The target is a PknH-like extracellular domain-containing protein from Mycobacteriaceae: MDTTTAPTDPAGLTLPIDALNRVVQQANPGAAEFDSLDPAETTPRVPDPGPMAVCDSVNTLYFAAGDPATTKYVSQWAGAPQQHSVSQAIAVYDSAATASQKFGQLTAGVPECAKASAGHDIPFTVTPGGIGSDVVRFTQKRKPNPSLSGGSSGYATEYRLTGSAIVGVSSTESAAVVTAVVDKLVDKLG

The starting design is a 65-residue minibinder: MLSEDEIRREFKKMAERIKELLEEKDVEKVKELLKELLEKMDGKSPEFQSQIDYLIYKFDELKKQ

Here is the predicted structure of the unmutated complex.
Amino acid sequence: MDTTTAPTDPAGLTLPIDALNRVVQQANPGAAEFDSLDPAETTPRVPDPGPMAVCDSVNTLYFAAGDPATTKYVSQWAGAPQQHSVSQAIAVYDSAATASQKFGQLTAGVPECAKASAGHDIPFTVTPGGIGSDVVRFTQKRKPNPSLSGGSSGYATEYRLTGSAIVGVSSTESAAVVTAVVDKLVDKLG
Amino acid sequence: MLSEDEIRREFKKMAERIKELLEEKDVEKVKELLKELLEKMDGKSPEFQSQIDYLIYKFDELKKQ
């Protein structure tokens, strides 16, 4: 269906820290609370060009947010001292058709990144969890590096298409927690 | 010990220094600082993760030269 509506401005729609902690605690009662929330950002981050461009879809909603003249965007990051974090992002497009086209780039891009991540040149592994017409789920984990003795980071991510918008959440929490946060953001979009 | 704002500021400072050393092709110093960055900052934020992964990629690329 090809409809154009006035874009909802997503600024202010990310969950404030108290609401975020309630959602996370309900989905995982043992989870530590987030204790800081960065100011919201309304300009998508642009990934550096280069051989890792195949994985733009797993880093941010940058690829989906593309055109600032016709897209409204917000992202916000919450954290805690014990390496515990969540990032919330919402992109609202000028139509459902535009949102669907951009979401198609995510559904295509995540498997391409996952395949590339099996090779030697990508420093992380991407594992797709579920990909459908309105949802993309995956996890990402850094590969061991013999020259570096760092730990392994793992994140769960979900993108969700809803109307003229795409919601993205990434967190050190489980996929179930990520989905719970996504559900609340989708509810706020109406 | 550090607040979230202090952690973000320290991350940016370390990441910028590593980028400078990459341009100077100082493999051993890049290795040292990347190890420190991973020890202090890995797992703090999905946003740091993508930047750390980029620096690791550049370090591995430099090693091949």
């Amino acid at each position: 269906m090809d409809t154009t509506t006035a874009p909802t401005d997503p600024a202010g729609l990310t969950l404030p820290i108290d609401a975020l902690n309630r959602v996370v605690q309900q989905a995982n009662p043992g989870a530590a609370e987030f204790d800081s929330l960065d100011p919201a950002e309304t300009t998508p981050r642009v990934p550096d060009p280069g051989p890792m461009a195949v994985c733009d879809s797993v880093n941010t909603l940058y690829f989906a947010a593309g055109d600032p003249a016709t897209t409204k965007y917000v992202s916000q990051w919450a954290g805690a001292p014990q390496q515990h974090s969540v990032s919330q992002a919402i992109a609202v497009y000028d139509s459902a058709a535009t949102a669907s086209q951009k979401f198609g780039q995510l559904t295509a891009g995540v498997p391409e990144c996952a395949k590339a991540s099996a090779g030697h040149d990508i420093p992380f592994t991407v594992t797709p969890g579920g990909i459908g017409s309105d949802v993309v789920r995956f996890t990402q984990k850094r590969k061991p590096n013999p020259s570096l003795s760092g730990g392994s980071s793992g994140y769960a991510t979900e993108y969700r298409l809803t109307g003229s918008a795409i919601v993205g959440v990434s967190s050190t929490e489980s996929a179930a927690v990520v989905t719970a946060v996504v559900d609340k953001l989708v509810d706020k979009l109406g | 010990m550090l607040s979230e704002d202090e952690i973000r500021r320290e991350f940016k400072k370390m990441a910028e220094r590593i980028k400078e050393l990459l341009e100077e092709k100082d493999v051993e110093k890049v290795k040292e600082l990347l190890k420190e960055l991973l020890e202090k900052m890995d797992g703090k934020s999905p946003e740091f993760q993508s930047q750390i992964d980029y620096l690791i990629y550049k370090f591995d690329e430099l090693k091949k030269q």

The site spans a sheet bearing the target's Trp77, Arg142 and Tyr155 and the surrounding loops, which present Gln83 and Leu148. The binder meets it with three helices and the loop joining the second to the third. All structures and effects are computed rather than measured, by comparing predicted interfaces. Each candidate is made from the template, the best design so far. Mutated residues are always the binder's, and the partners they touch are the target's.

The first candidate combines Gly43 to His, Pro46 to Val and Lys64 to Arg. Gly43 grazes Gln83, Pro46 rests on Ser87, Tyr155 and Ser170, and Lys64 pairs with Asp121. Against the target, these mutations make for an essentially unchanged predicted binder. His43 meets Gln83, Val46 retains only Tyr155 and Arg64 preserves the salt bridge, so gains and losses may cancel.

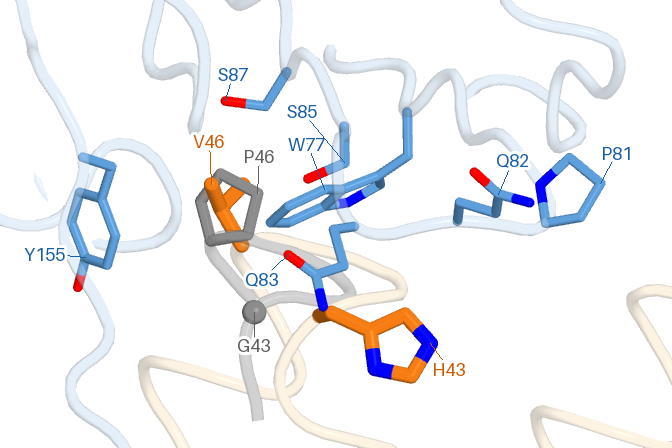
Pro46 to Val and Gly43 to His near Gln83 and Tyr155, with old side chains gray, new ones orange and target residues blue. Each close-up shows one of several predicted models, with close polar atoms joined by dashes; the text goes by what most predictions agree on, which may be fewer bonds.

Lys35 to Ala shortens a side chain lying against Leu148, while Asp42 to His replaces a loop residue bonded to Gln83, Arg142 and Ser153. Carrying both, the binder forms a modelled interaction that roughly matches the template's. Ala35 hardly reaches the target, but His42 contacts Gln83, Gly151 and Ser152, perhaps offsetting its lost salt bridge.

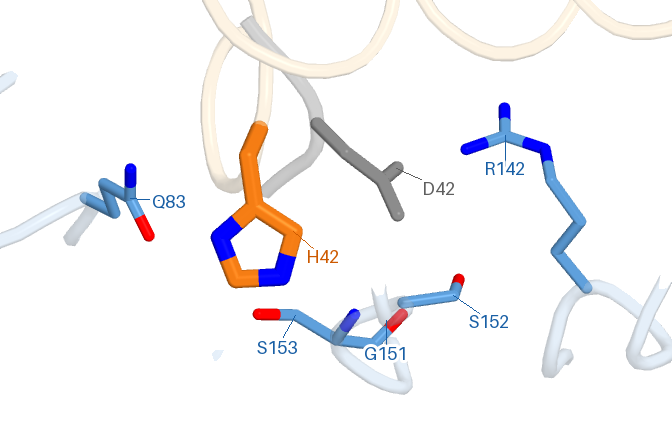
Asp42 to His beside Gln83, Arg142 and Ser153.

Lys31 to Arg alters a second-helix residue that skims Ser147 and Leu148. The computed result is no real change in affinity. Arginine stays equally peripheral, which probably explains the indifference.

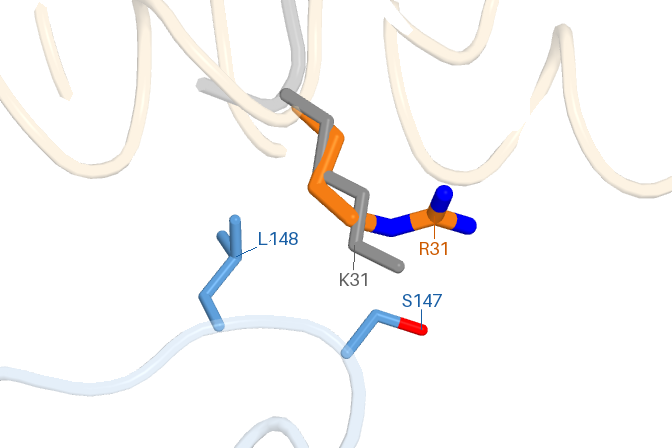
Lys31 to Arg near Ser147 and Leu148.

The binder is next modified through Arg8 to Lys, at a salt bridge with the target's Asp38, and Tyr57 to Glu, where the ring lies on Pro51, Met52 and Asp121. Its predicted affinity falls. No reliable pose emerges, but glutamate would plausibly suit neither the nonpolar patch nor the neighbouring acid.

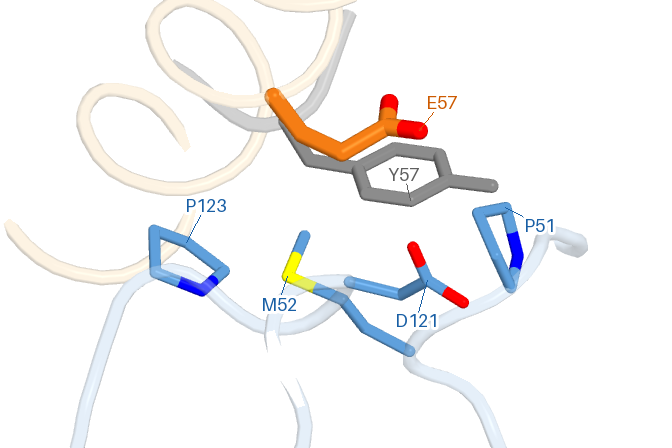
Tyr57 to Glu by Pro51, Met52 and Asp121.

Lys40 to Arg, at the fringe of Gln83, accompanies Asp53 to Asn, whose acid engages Pro123, Phe124, Gln140 and Arg142. This variant is expected to bind about as strongly as the template. Arg40 remains marginal, while Asn53 keeps Phe124 and hydrogen-bonds to Arg142, suggesting that the charge is dispensable.

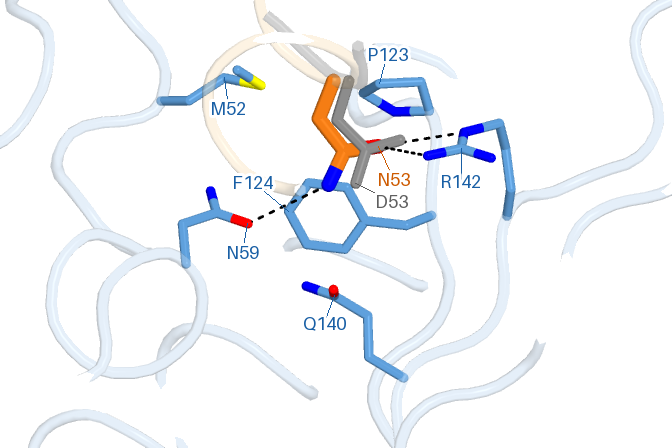
Asp53 to Asn among Phe124, Gln140 and Arg142.

Arg8 to Val, Lys35 to Arg and Gly43 to Tyr revisit positions facing Asp38, Leu148 and Gln83, respectively. Together they make for a predicted binder of much the same quality. Val8 forfeits the salt bridge, possibly compensated by Arg35 bonding to the Ser147 backbone and Tyr43 leaning on Gln83.

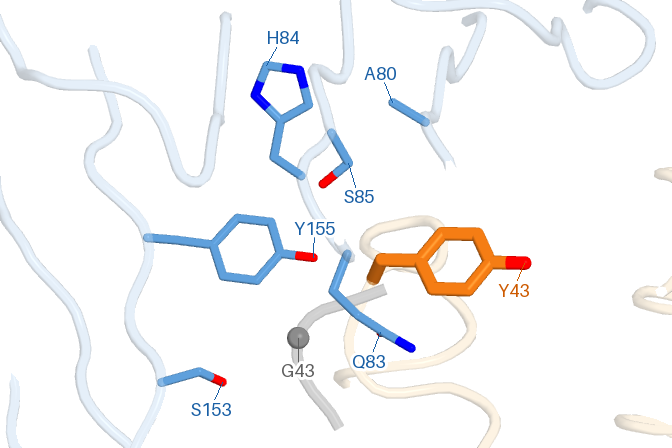
Gly43 to Tyr near Gln83, His84 and Ser85.

Asp42 to Arg reverses the charge paired with Arg142, and Gln49 to Asp places an acid where glutamine rests on Tyr155. The modelled interaction is weaker than the template's. The binder cannot be placed with confidence; repulsion between Arg42 and the target's Arg142 is one possible cause.

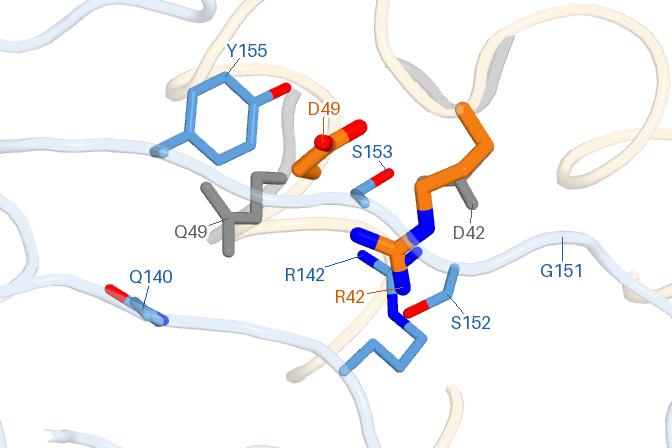
Asp42 to Arg and Gln49 to Asp near Arg142 and Tyr155, laid onto the template's pose.

Gln49 to Ala trims that same neighbour of Tyr155. The computed affinity shows no appreciable change. Alanine still touches the ring and its backbone bonds to Arg142, so the long side chain appears unnecessary.

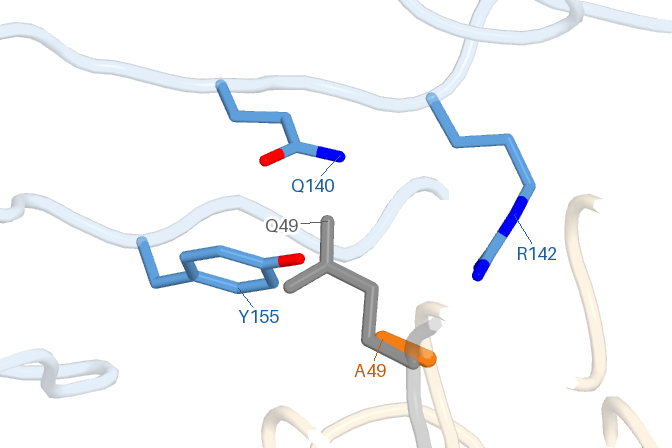
Gln49 to Ala beside Gln140, Arg142 and Tyr155.

Another candidate joins Lys44 to Arg, Pro46 to Tyr and Tyr54 to Lys. Lys44 contacts Pro81, Gln83 and Ser85, Pro46 sits against Ser87, Tyr155 and Ser170, and Tyr54 only brushes Asp48 and Met52. Predicted affinity rises, and this becomes the template. Arg44 makes only glancing contacts, but Tyr46 spans Asn59 and Tyr155, and Lys54 lies along Met52. The added packing may be responsible, although no mutation is isolated.

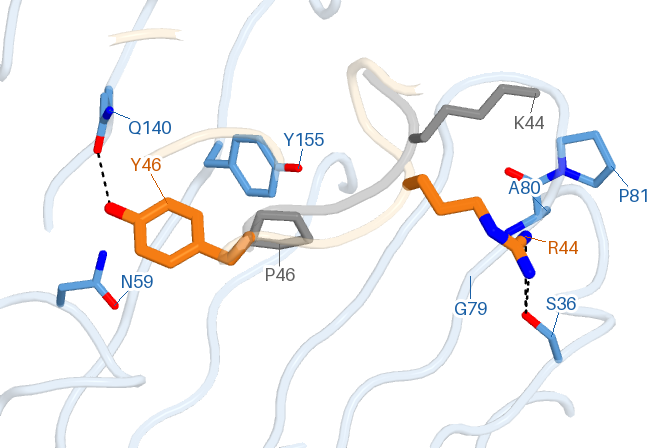
Pro46 to Tyr and Lys44 to Arg with Asn59, Pro81 and Tyr155.

Ser45 to Tyr enlarges a loop residue now in faint contact with Trp77, Ser85 and Tyr155. The variant is predicted to bind far less strongly than the template. No dependable pose is found, and the likeliest reading is that the ring has no room here.

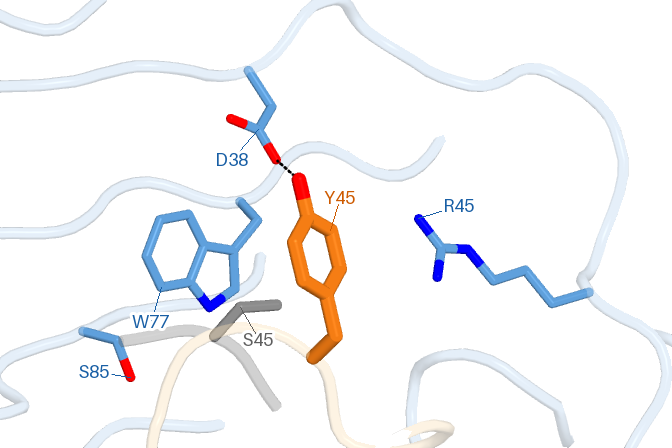
Ser45 to Tyr near the target's Arg45, Trp77 and Ser85.

Asp42 to Gln neutralizes the loop's salt-bridge partner for Arg142. It makes for a better predicted binder and is carried forward. Gln42 settles against Gln83, while the binder's Leu38 and the backbone of its Gln49 now engage Arg142. The benefit may come from this rearrangement around the loop.

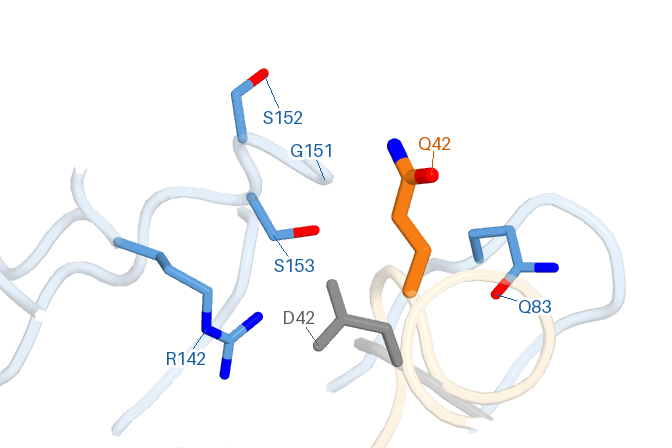
Asp42 to Gln between Gln83, Arg142 and Ser153.

Leu38 to Asp changes a residue packed against Arg142 and Leu148, and Lys64 to Arg changes the partner of Asp121. Carrying these, the binder forms a weaker modelled interaction than the template does. The new aspartate pairs with Arg142, but Arg64 has no lasting contact, and both it and the binder's Phe59 lose their grip, as does position 38 on Leu148. Since Arg64 was tolerated in an earlier combination, lost hydrophobic packing is the likelier cause.

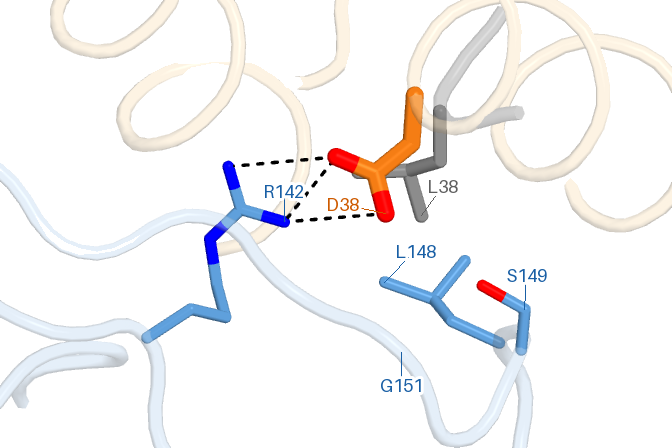
Leu38 to Asp beside Arg142 and Leu148.

Lys35 to Glu, at the Leu148 contact, comes with Asp53 to Asn, which faces Phe124 and Arg142. The computed outcome is a gain in affinity, and both mutations enter the template. Glu35 keeps Leu148 and hydrogen-bonds to the side chain and backbone of Ser149, while Asn53 again bonds to Arg142. The earlier Asn53 candidate was neutral, which points toward the glutamate without isolating it.

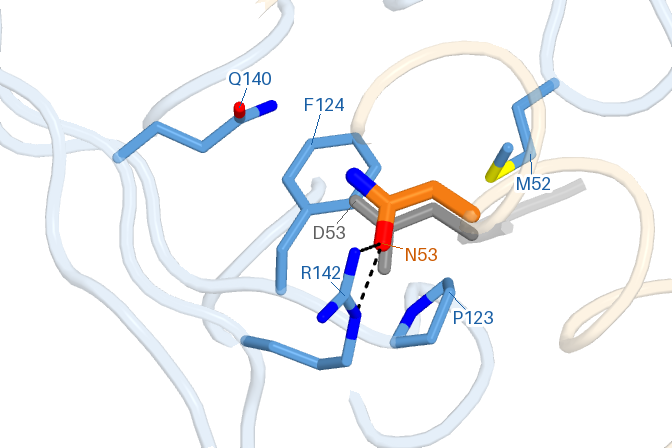
Asp53 to Asn next to Phe124 and Arg142.

The binder is then modified through Lys31 to Arg, Gln42 to Asp and Ser50 to Asn. Lys31 is just within reach of Ser147 and Leu148, Gln42 lies on Gln83 and Gly151, and Ser50 bonds to the Asn59 backbone. Predicted affinity rises, giving a new template. Arg31 now rests on Ser147, and Asn50 keeps serine's contacts. The restored Asp42 bonds to Ser152 and Ser153 rather than Arg142, so the preference at this position may depend on its surroundings.

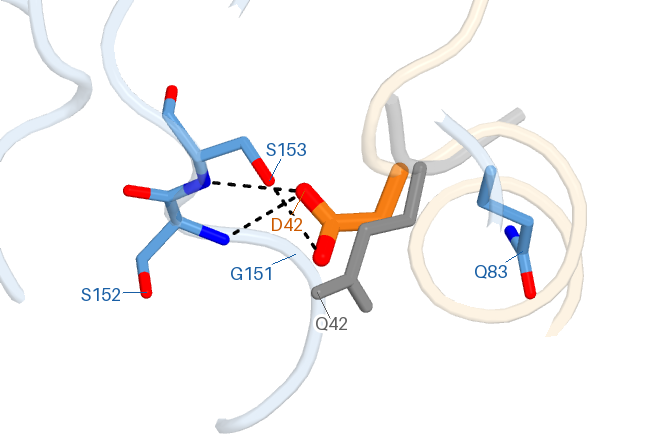
Gln42 to Asp with Gln83, Gly151, Ser152 and Ser153.

Leu34 to Ile reshapes a contact with Leu148, and Asp60 to Lys replaces a hydrogen-bond partner of Asn145. The variant is expected to bind far less strongly than the template. Ile34 still meets Leu148, whereas Lys60 leaves Asn145 for the His120 backbone, and the binder's Glu4 loses Leu37 and Trp77. The charge reversal may unsettle the whole interface.

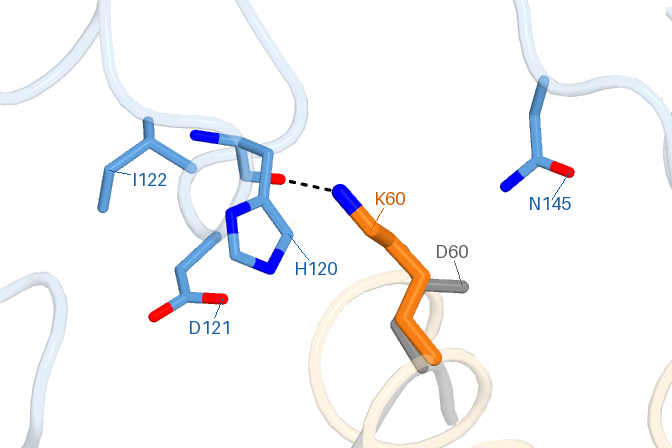
Asp60 to Lys near His120, Asp121 and Asn145.

Arg8 to Ala, Glu35 to Asp and Ser45 to Ala pare back residues contacting, in turn, Asp38, the Leu148 to Gly150 stretch, and Trp77. They make for a much worse predicted binder. With no trustworthy pose the cause is uncertain, though aspartate may be too short for glutamate's hydrogen bonds.

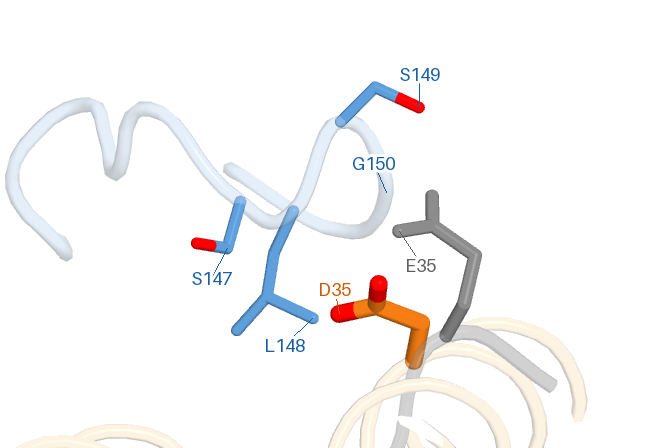
Glu35 to Asp near Leu148, Ser149 and Gly150, laid onto the template's pose.

Glu35 to Gln is combined with Lys40 to Arg and Asn50 to His. Glu35 holds Leu148 through Gly150, the Lys40 backbone bonds to Gln83, and Asn50 engages Asn59. The modelled interaction is weaker than the template's. His50 retains Asn59, but Gln35 keeps only Ser149, Arg40 lacks a steady partner, and the binder's Leu34 leaves Leu148. A looser hold on that target loop is a plausible reason.

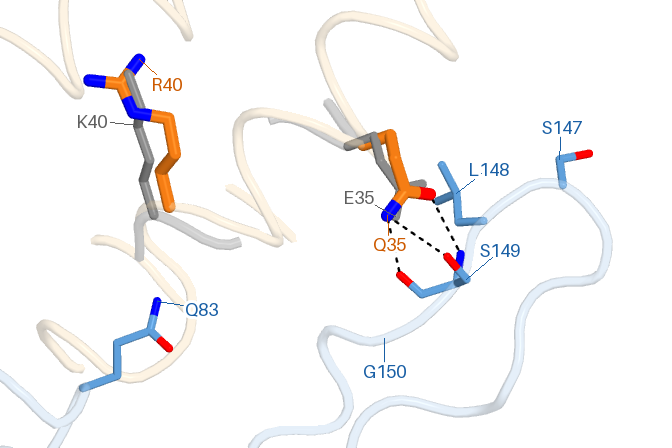
Glu35 to Gln and Lys40 to Arg with Gln83, Leu148 and Ser149.

The best design overall carries Lys31 to Arg, Lys35 to Glu, Lys44 to Arg, Pro46 to Tyr, Ser50 to Asn, Asp53 to Asn and Tyr54 to Lys. It is predicted to bind far better than the start, with a confidently modelled interface: MLSEDEIRREFKKMAERIKELLEEKDVEKVRELLEELLEKMDGRSYEFQNQINKLIYKFDELKKQ

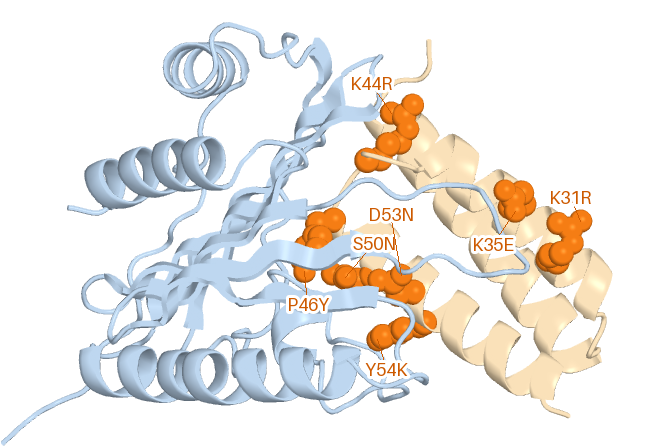
The whole final complex, with the target pale blue, the binder pale orange and side chains that differ from the start as orange spheres.

The predictions favor a binder that surrounds the target's Leu148 with hydrophobic side chains at positions 34, 38, 56 and 59, and fastens that loop with Glu35 at Ser149 and Gly150 and Asp60 at Asn145. They favor aromatic rings at position 46, against Tyr155, and position 57, over Pro51 and Met52. Position 53 can meet Arg142 with a neutral amide, and position 42 suits aspartate or glutamine according to context, while position 49 tolerates alanine. The clearest thing to avoid is a bulky ring at position 45. Because they appear only in combinations, acids at 38, 49 or 57, bases at 42 or 60, and shortening or neutralizing Glu35 are less certain liabilities, but the predictions count against each.